Pyridoxamine 5'-phosphate oxidase and a two-helix minibinder: a case study in interface chemistry

The target is pyridoxamine 5'-phosphate oxidase, an enzyme of vitamin B6 metabolism; the sequence shown may be one domain of it. The binder is a minibinder of 69 residues, two helices joined by a long loop.

Target sequence: MSLAMNSIRQLLRGLPSLAPPLPAFDVSRASPTPAAQFTDWLHHAIDAGVREPHAMTLSTVDPDGVPDARVLILKDLTDDTWWFATSSASPKGRHLTATPRAALTFYWPELGRQIRVRGPVITADPATSAQDFRERGASARAMAATGRQSTPKTAAPVPRDAPTDYPEWTVYGVAAGEAEFWQGDPDRDHTRLRYTATGGGWEKTQLCP

Starting design: MSRRQRALEAQRERLEELERRVLFNLEYPEERHYGHEDPGGASPEEEREGLELLLRRVRRALRKVAAAA

Modelled complex:
């Protein structure tokens, strides 16, 4: 057994997590929809000073069935759909074209909270996507329009022109079929509430920790 | 200092950092566009309005932390 492996194990076991005090989660008072519940928790995260509470991990599946994931930001939440934007030409965009399903994960360590959203992925209409692109800063538009995101870096300069149009820029939404709200507990009695879509509403089920 | 008071102090520090970042973005709107890969863009007016709303909310939270201390 190498010294590096023992060293990492010891270091990891010393890292704190779920340090009290943590907020309570009374599932009997949970909102009727996951969007409303997320909105309540987001307000609490902002008030608690959680860093980047709108940052989330988007999990996608590549054409070989292999999962892939990266962090990006939530841009909107409407009708129990979590919206974000990226280039359809990026690896994540190609994954979503081939397999239009995704998971989103939010983790707020300051509160010991996790939120998971899973479902089909839809695209906003082209006018909405075009407007989102136009609202980016000039530098961000120029960089995105290169189409080079996630490609090997070269010495090629980014064009100085900041176009107002990039048709591959796409607003995607995860239309929740399922969402879970997780509240950590220092005594390992974590509170987990799952929302499941029922065609006209939501079923709430408390899960074992 | 108690665990509760340490938590309130940590919360205050995080909120003060957020306040400073919001005030910087309000004063220097062109510079905020370089903060993150795939940033949440908005029109200049929408960005200002969102920052002003966030500033009011952060300041309200800071007052609540001060009152609870």
């Amino acid at each position: 057994m190498s010294l590096a492996m023992n060293s990492i194990r010891q270091l990891l076991r010393g890292l704190p997590s779920l340090a009290p005090p943590l907020p309570a989660f009374d599932v009997s008072r949970a909102s009727p929809t996951p969007a409303a519940q997320f909105t309540d928790w987001l307000h609490h995260a902002i008030d608690a000073g959680v860093r980047e509470p709108h940052a989330m991990t988007l999990s996608t599946v590549d054409p070989d069935g292999v999962p892939d994931a990266r962090v990006l930001i939530l841009k909107d939440l409407t009708d129990d759909t979590w919206w974000f934007a990226t280039s359809s030409a990026s690896p994540k965009g190609r994954h979503l074209t081939a397999t239009p399903r995704a998971a989103l994960t939010f983790y707020w360590p300051e509160l010991g909270r996790q939120i998971r959203v899973r479902g089909p992925v839809i695209t906003a209409d082209p006018a909405t996507s075009a407007q989102d692109f136009r609202e980016r800063g000039a530098s961000a538009r120029a960089m995105a329009a290169t189409g080079r995101q996630s490609t090997p870096k070269t010495a090629a300069p980014v064009p100085r022109d900041a176009p107002t149009d990039y048709p591959e820029w796409t607003v995607y939404g995860v239309a929740a079929g399922e969402a879970e709200f997780w509240q950590g507990d220092p005594d390992r009695d974590h509170t987990r509430l799952r929302y499941t879509a029922t065609g006209g509403g939501w079923e709430k089920t408390q899960l074992c920790p | 200092m108690s665990r509760r008071q340490r938590a309130l102090e940590a919360q205050r520090e995080r909120l003060e950092e957020l306040e400073r970042r919001v005030l910087f973005n309000l004063e220097y709107p062109e510079e905020r566009h370089y903060g993150h890969e795939d940033p949440g863009g908005a029109s200049p007016e929408e960005e200002r309005e969102g920052l002003e709303l966030l500033l009011r909310r952060v300041r309200r939270a800071l007052r609540k932390v001060a009152a609870a201390a």

Nothing described here was made or tested in a laboratory: the structures and the binding outcomes alike are computed.

In the starting model, the binder's first helix lies along a target surface that runs from Pro21 to Asp47, Ala48 and Gly49. Binder Ala7 touches target Pro21, binder Gln11 and Arg14 hydrogen-bond to target backbone, and binder Leu15 rests on target Gly49. The second helix brings binder Arg57 to target His43, Ile46 and Asp47. Between the helices, the loop places binder Asp38 by target Lys92 and Gln149, while binder Pro39 and Ala42 make backbone hydrogen bonds to target Arg136 and Glu135. Each trial below changes the parent sequence, meaning the best design up to that point. At first, that is the starting design.

The first trial pairs Y34H in the loop with R57A in the second helix. Looking at this pair, the predicted binding verdict is unfavorable, and the parent sequence stays as it is. Binder Tyr34 has no steady partner on the target, whereas binder Arg57 packs against target His43 and Ile46 and forms a salt bridge with target Asp47. Alanine is too short and uncharged to replace those contacts, which may explain the loss. The variant's placement is uncertain, however, and the two changes are not separated.

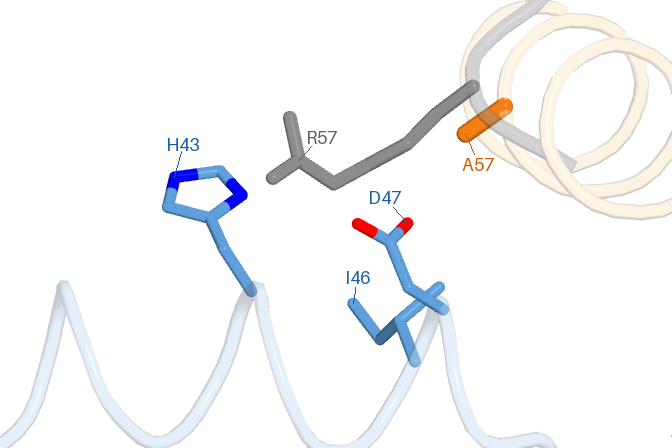
R57A is shown beside target His43, Ile46 and Asp47, with the old side chain in gray, the new one in orange and the target residues in blue. Dashes in these pictures mark polar contacts in a single prediction; the text goes by what most predictions agree on, which may be fewer bonds.

The next trial is D38F, in the loop. The variant is predicted to bind the target much worse, so it is set aside. In the parent sequence, binder Asp38 forms a salt bridge with target Lys92 and a hydrogen bond with target Gln149. Phenylalanine has neither the charge nor the polarity for these roles, a likely reason for the fall. The model offers no dependable new contacts to compare.

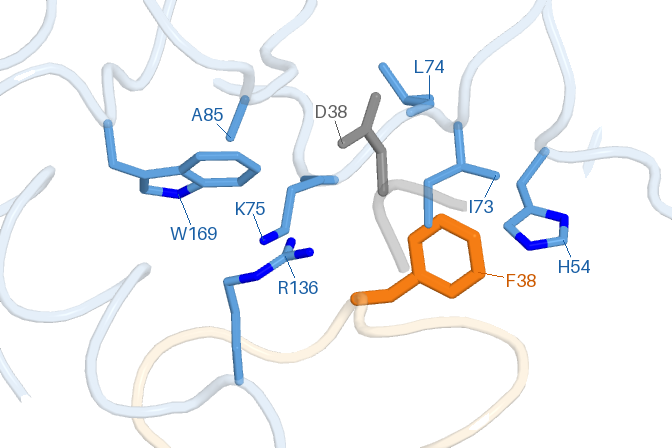
D38F is laid onto the earlier design's pose, near target Ile73, Lys75, Arg136 and Trp169.

The next trial combines L15R in the first helix with R57H in the second. The variant's predicted engagement with the target fades badly, and the parent sequence is kept. Binder Leu15 rests on target Gly49, and binder Arg57 holds the salt bridge to target Asp47 beside target His43 and Ile46. One change puts a charge where a greasy side chain sat; the other shortens a long, charged one. Either could plausibly hurt, but the trial cannot say which does, and the new interface is not reliably modelled.

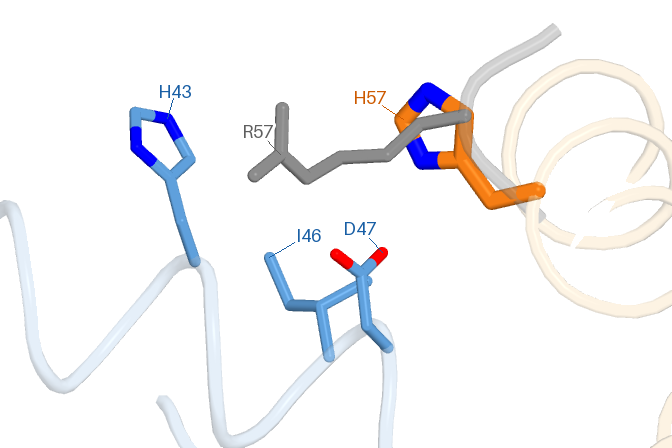
R57H is shown with target His43, Ile46 and Asp47.

The next trial is L54A, in the second helix. Against the parent sequence, it is predicted to lose heavily on binding, and it is not carried forward. Binder Leu54 makes only slight contact with target Ile46, so the size of the drop is larger than the visible contact explains. Alanine does remove most of a hydrophobic side chain, which may matter, but the variant's uncertain placement leaves the cause open.

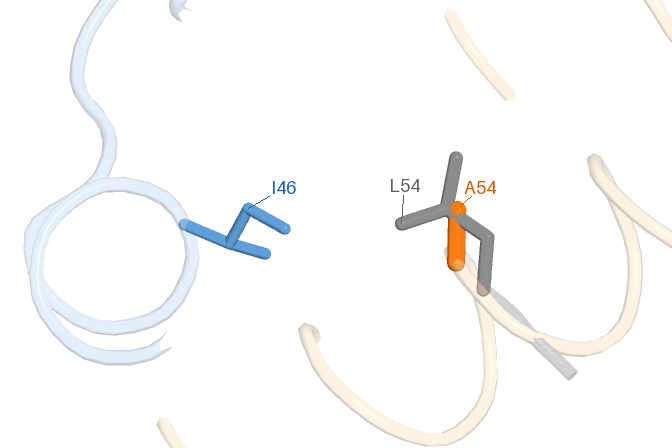
L54A is shown with target Ile46.

The next trial joins S43D in the loop to L54F in the second helix. Binding is evaluated for the pair, which is predicted to hurt it, and the parent sequence remains in place. Binder Ser43 lies at the edge of contact with target Glu135, and binder Leu54 just reaches target Ile46. Aspartate would bring a negative charge towards the negative Glu135, a plausible source of repulsion. Phenylalanine's greater bulk could also contribute; the two effects are not isolated, and no trustworthy pose is available to settle the matter.

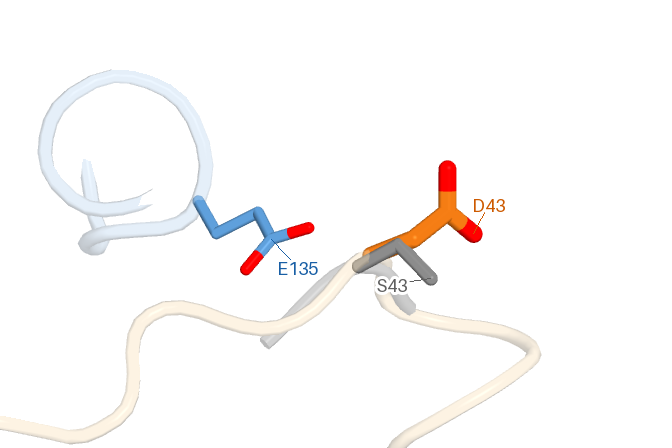
S43D is laid onto the earlier design's pose, near target Glu135.

The next trial is P39A, in the loop. Seemingly, the variant's predicted affinity for the target is much higher than that of the parent sequence, and P39A is carried forward. The backbone of binder residue 39 hydrogen-bonds to target Arg136 before and after the change. What differs is nearby: binder Asp38 now packs against target Trp169, and the backbone of binder Gly40 hydrogen-bonds to target Lys75. The smaller alanine may let the loop settle more closely, though that is an inference.

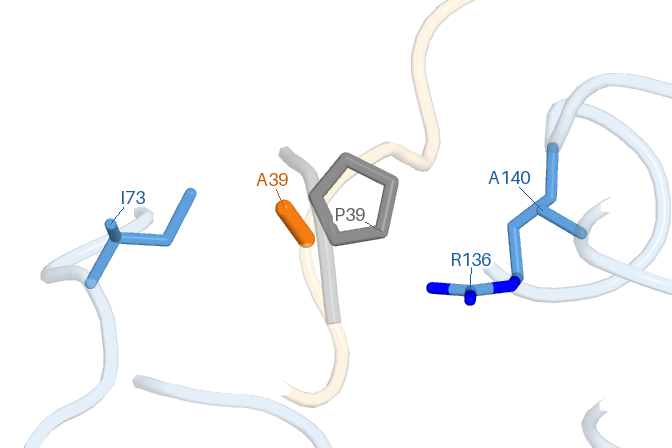
P39A is shown with target Ile73, Arg136 and Ala140.

The next trial is A66E, near the end of the second helix. Looking at this change, the predicted binding verdict is neutral, and the parent sequence, now containing P39A, is retained. Neither binder Ala66 nor its glutamate replacement has a steady contact with the target. A charge added away from the interface has little to act on, which fits the result.

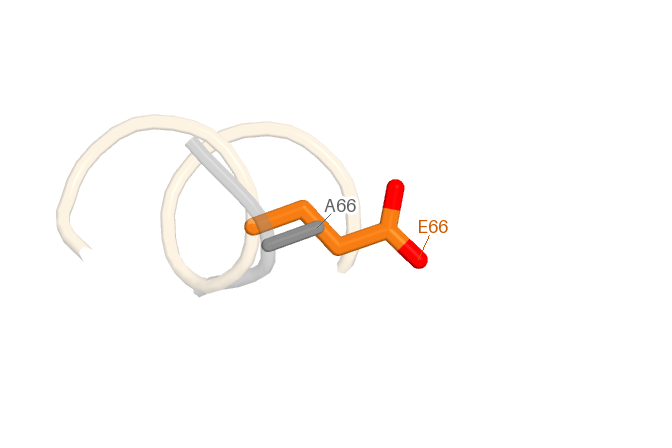
A66E is shown at a position with no target residue close enough to be drawn.

The next trial pairs R21Q in the first helix with R57M in the second. The variant is predicted to bind the target better, and both changes join the parent sequence. Binder residue 21 touches nothing on the target in either form. At binder position 57, methionine gives up arginine's salt bridge with target Asp47 but still packs against target His43 and Ile46. Binder Leu15 also loses its contact with Asp47. Methionine's long, hydrophobic side chain suits Ile46, yet the contacts do not show why the pair improves, and neither change can claim the gain alone.

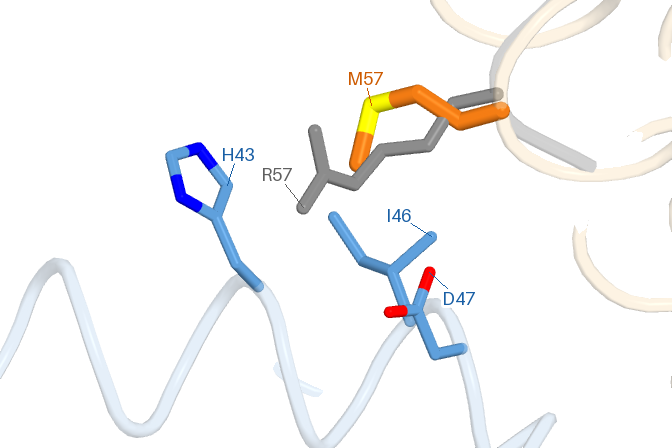
R57M is shown with target His43, Ile46 and Asp47.

The next trial is G41K, in the loop. The variant's predicted engagement with the target fades sharply, and the change is dropped. In the parent sequence, binder Gly41 shares a backbone-to-backbone hydrogen bond with target Glu135. Lysine loses it and only grazes target Glu135 and Arg136. Backbone bonds from binder Glu37 to target Arg136 and from binder Asp38 to target Lys75 vanish too. New contacts, including one from binder Asp38 to target Thr86, do not make up for this in the prediction. The added side chain probably disturbs a loop that fits best with glycine.

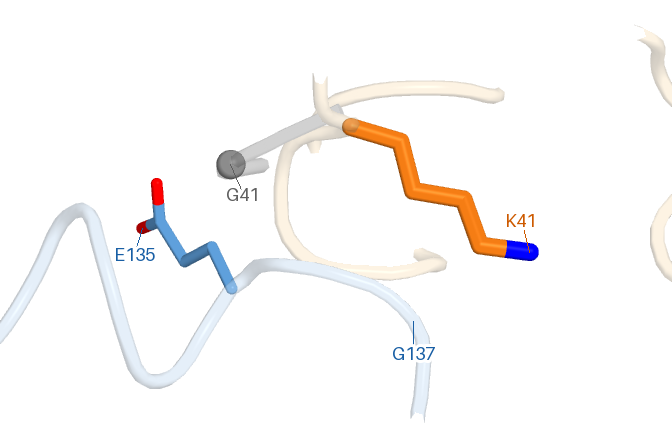
G41K is shown with the old binder laid onto the new pose, near target Glu135 and Gly137.

The next trial is G41N, at the same position. Against the parent sequence, it is predicted to lose on binding, and the parent is unchanged. Asparagine is polar and uncharged, but the backbone bond with target Glu135 again disappears, as do those from binder Glu37 and Asp38 to target Arg136 and Lys75. Binder His36 gains packing on target Glu52 and Val71, and binder Glu37 packs on target Lys92 while losing its hydrogen bond to target Gln149. The lost backbone bonding is the likelier explanation.

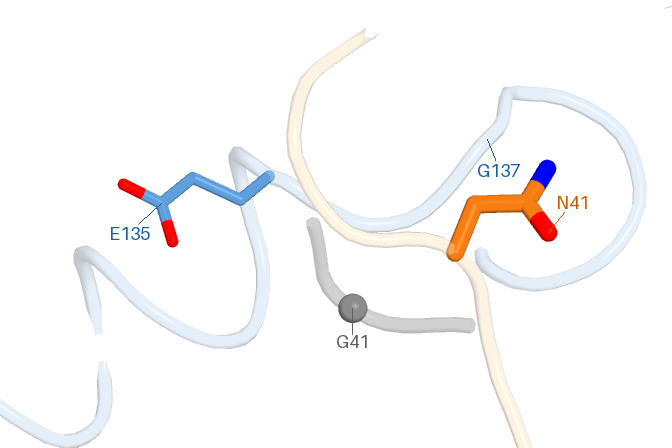
G41N is shown with the old binder laid onto the new pose, near target Glu135 and Gly137.

The next trial is G41S, a smaller replacement. Binding is evaluated for this change, which is predicted to hurt it, so glycine stays. Serine barely meets target Glu135 and does not keep the backbone bond. The backbone bonds from binder Asp38 and Gly40 to target Lys75, and from binder Ala39 to target Arg136, are also missing. Binder His36 gains contact with target Val71. Even a small side chain seems to cost the loop its backbone pairing.

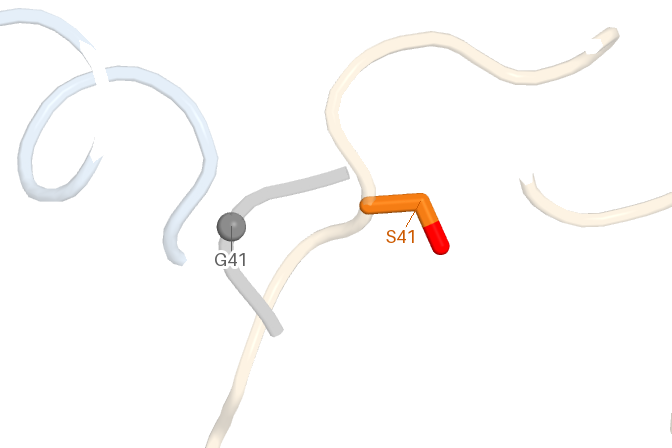
G41S is shown with the old binder laid onto the new pose, where no target residue is close enough to be drawn.

The next trial is E37N, in the loop. Seemingly, the variant's predicted affinity for the target is the same as that of the parent sequence, which is kept. Binder Glu37 hydrogen-bonds to target Gln149 through its side chain and to target Arg136 through its backbone. Asparagine keeps only the backbone bond. The bond to Gln149 therefore appears to add little by itself in this setting.

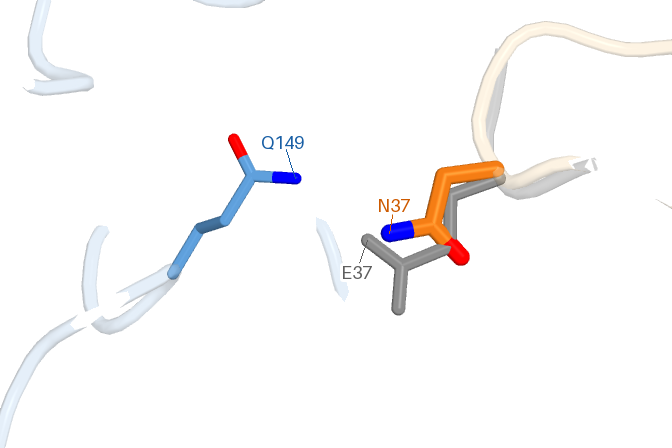
E37N is shown with target Gln149.

The next trial is H36Y, also in the loop. Looking at this change, the predicted binding verdict is favorable, and tyrosine enters the parent sequence. Binder His36 hydrogen-bonds to target Glu52 and packs on target Ile73. Tyrosine keeps the bond to Glu52 and spreads its packing over target Glu52, Val71 and Ile73, while binder Asp38 gains contact with target Ala85. A larger aromatic side chain that can still hydrogen-bond suits this mixed surface, which probably accounts for the improvement.

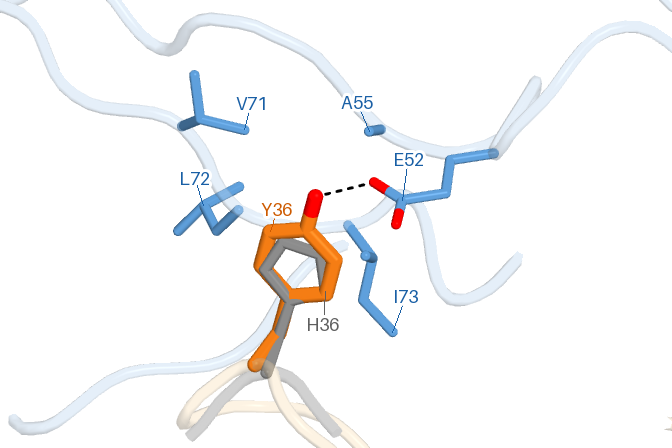
H36Y is shown with target Glu52, Ala55, Val71, Leu72 and Ile73.

The next trial is Q11R, in the first helix. The variant is predicted to bind the target about as well, and the parent sequence, now with Tyr36, is retained. Binder Gln11 hydrogen-bonds to the backbone of target Asp47 and packs on target Ala48. Arginine preserves both and adds a salt bridge with Asp47, as does binder Lys64. Opposite charges should attract, but here the extra pairing brings no predicted gain, perhaps because glutamine already serves the site well.

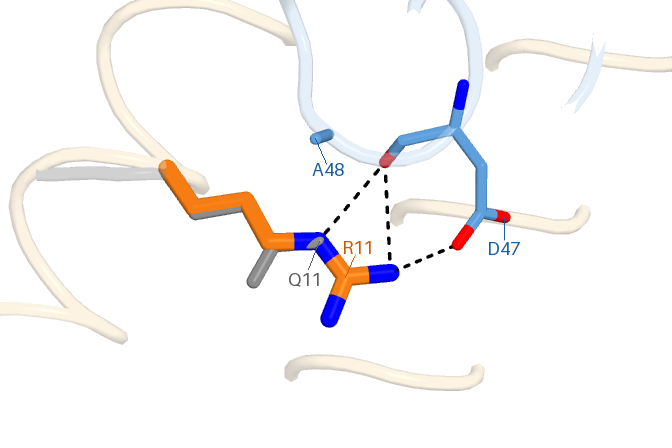
Q11R is shown with target Asp47 and Ala48.

The next trial is M57R, in the second helix, which restores the starting residue at that position. The variant's predicted engagement with the target remains steady, and methionine is kept. Arginine regains the salt bridge with target Asp47 and still packs on target His43 and Ile46, but binder Leu54 loses its contact with Ile46. The charge gained and the hydrophobic contact lost may roughly cancel.

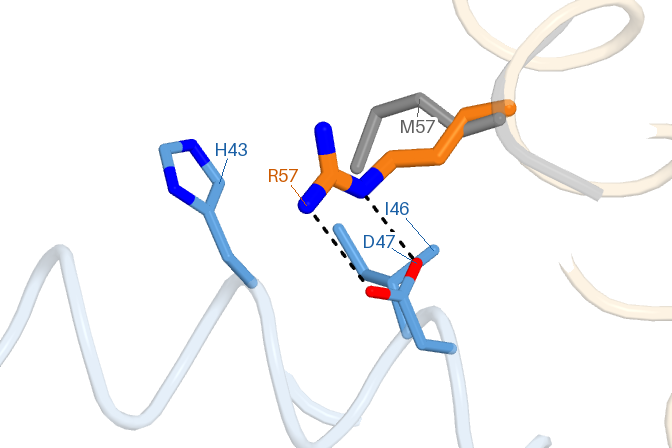
M57R is shown with target His43, Ile46 and Asp47.

The next trial is R14L, in the first helix. Against the parent sequence, it is predicted to lose on binding, and arginine stays. Binder Arg14 hydrogen-bonds to the backbone of target Ala48 and Gly49 and packs on target Gly49, Arg51 and Glu110. Leucine keeps the packing on Gly49 and Arg51 but loses the hydrogen bonds and the contact with Glu110. Its nonpolar side chain cannot replace them, the probable reason for the decline.

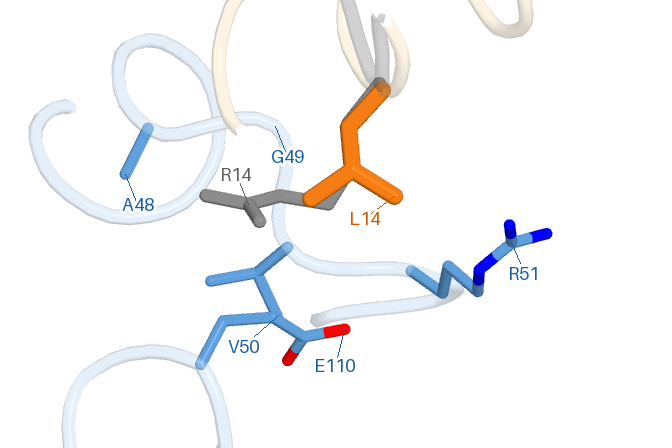
R14L is shown with target Ala48, Gly49, Val50, Arg51 and Glu110.

The next trial is R14Y, at the same position. Binding is evaluated for this change, which is predicted to hurt it severely, and the parent sequence is unchanged. Tyrosine also keeps target Gly49 and Arg51 while losing the backbone hydrogen bonds and target Glu110. A new salt bridge between binder Lys64 and target Asp47 does not rescue it. The loss of arginine's polar contacts again fits, though the contacts do not show why tyrosine fares worse than leucine.

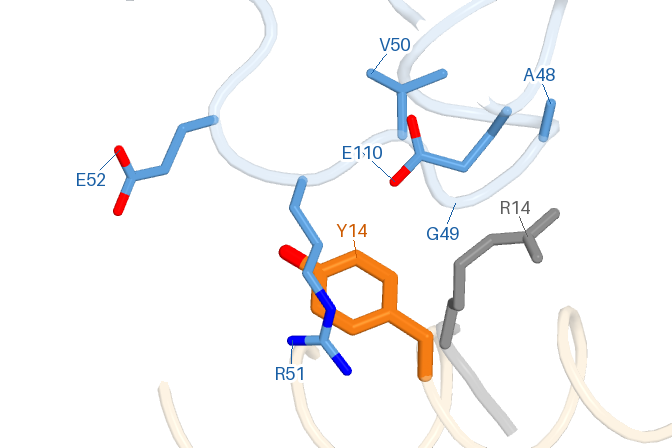
R14Y is shown with target Ala48, Gly49, Arg51, Glu52 and Glu110.

The next trial is E37G, in the loop. Seemingly, the variant's predicted affinity for the target is lower than that of the parent sequence, so glutamate is kept. Binder Glu37 now forms a salt bridge with target Lys92 as well as its hydrogen bond to target Gln149. Glycine loses both, retaining only the backbone bond to target Arg136, and binder Asp38 loses contact with target Ala85. The missing negative charge near Lys92 is a plausible cause.

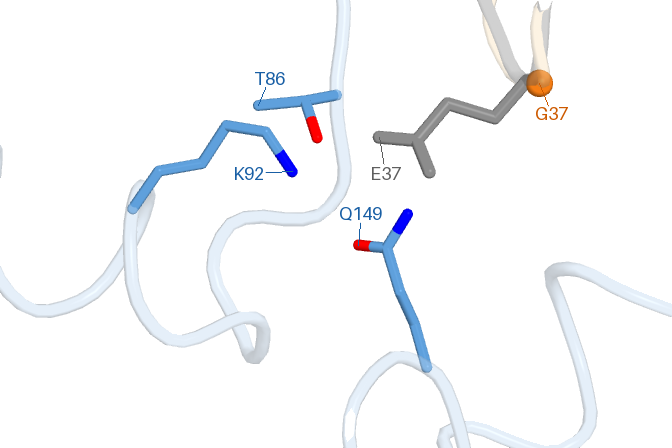
E37G is shown with target Thr86, Lys92 and Gln149.

The trials end here. The overall best design carries R21Q, H36Y, P39A and R57M, and is predicted to bind far better than the starting design.

Final design: MSRRQRALEAQRERLEELERQVLFNLEYPEERHYGYEDAGGASPEEEREGLELLLRMVRRALRKVAAAA

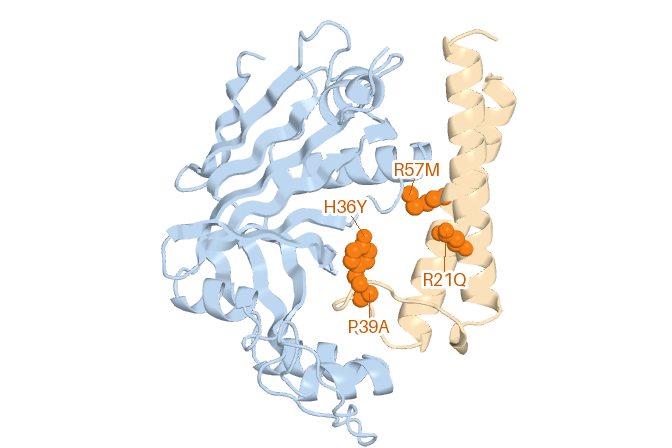
The whole final complex is shown with the target in pale blue, the binder in pale orange and the side chains that differ from the start as orange spheres.

What the predictions favor is a binder that grips this target with both helices and a closely fitted loop. On the first helix, position 14 calls for arginine, which reaches the backbone of target Ala48 and Gly49; leucine and tyrosine both fall short. Position 11 accepts glutamine or arginine, both able to bond to the backbone of target Asp47. In the loop, position 36 favors tyrosine over histidine against target Glu52, Val71 and Ile73. Position 37 tolerates glutamate or asparagine, but not glycine. Position 38 favors aspartate over phenylalanine, position 39 alanine over proline, and position 41 glycine over every replacement tried.

On the second helix, position 54 favors leucine over alanine beside target Ile46; the doubt about phenylalanine remains, since it was tried only with S43D. Position 57 accepts methionine or arginine, long side chains that reach target His43 and Ile46. Alanine and histidine there appear in losing pairs, so their own effects are unproven. The same caution applies to a charge at position 15 and to added negative charge near target Glu135. The broader lesson is to protect the loop's backbone bonds, match polar groups with polar partners, and not expect every added salt bridge to improve binding.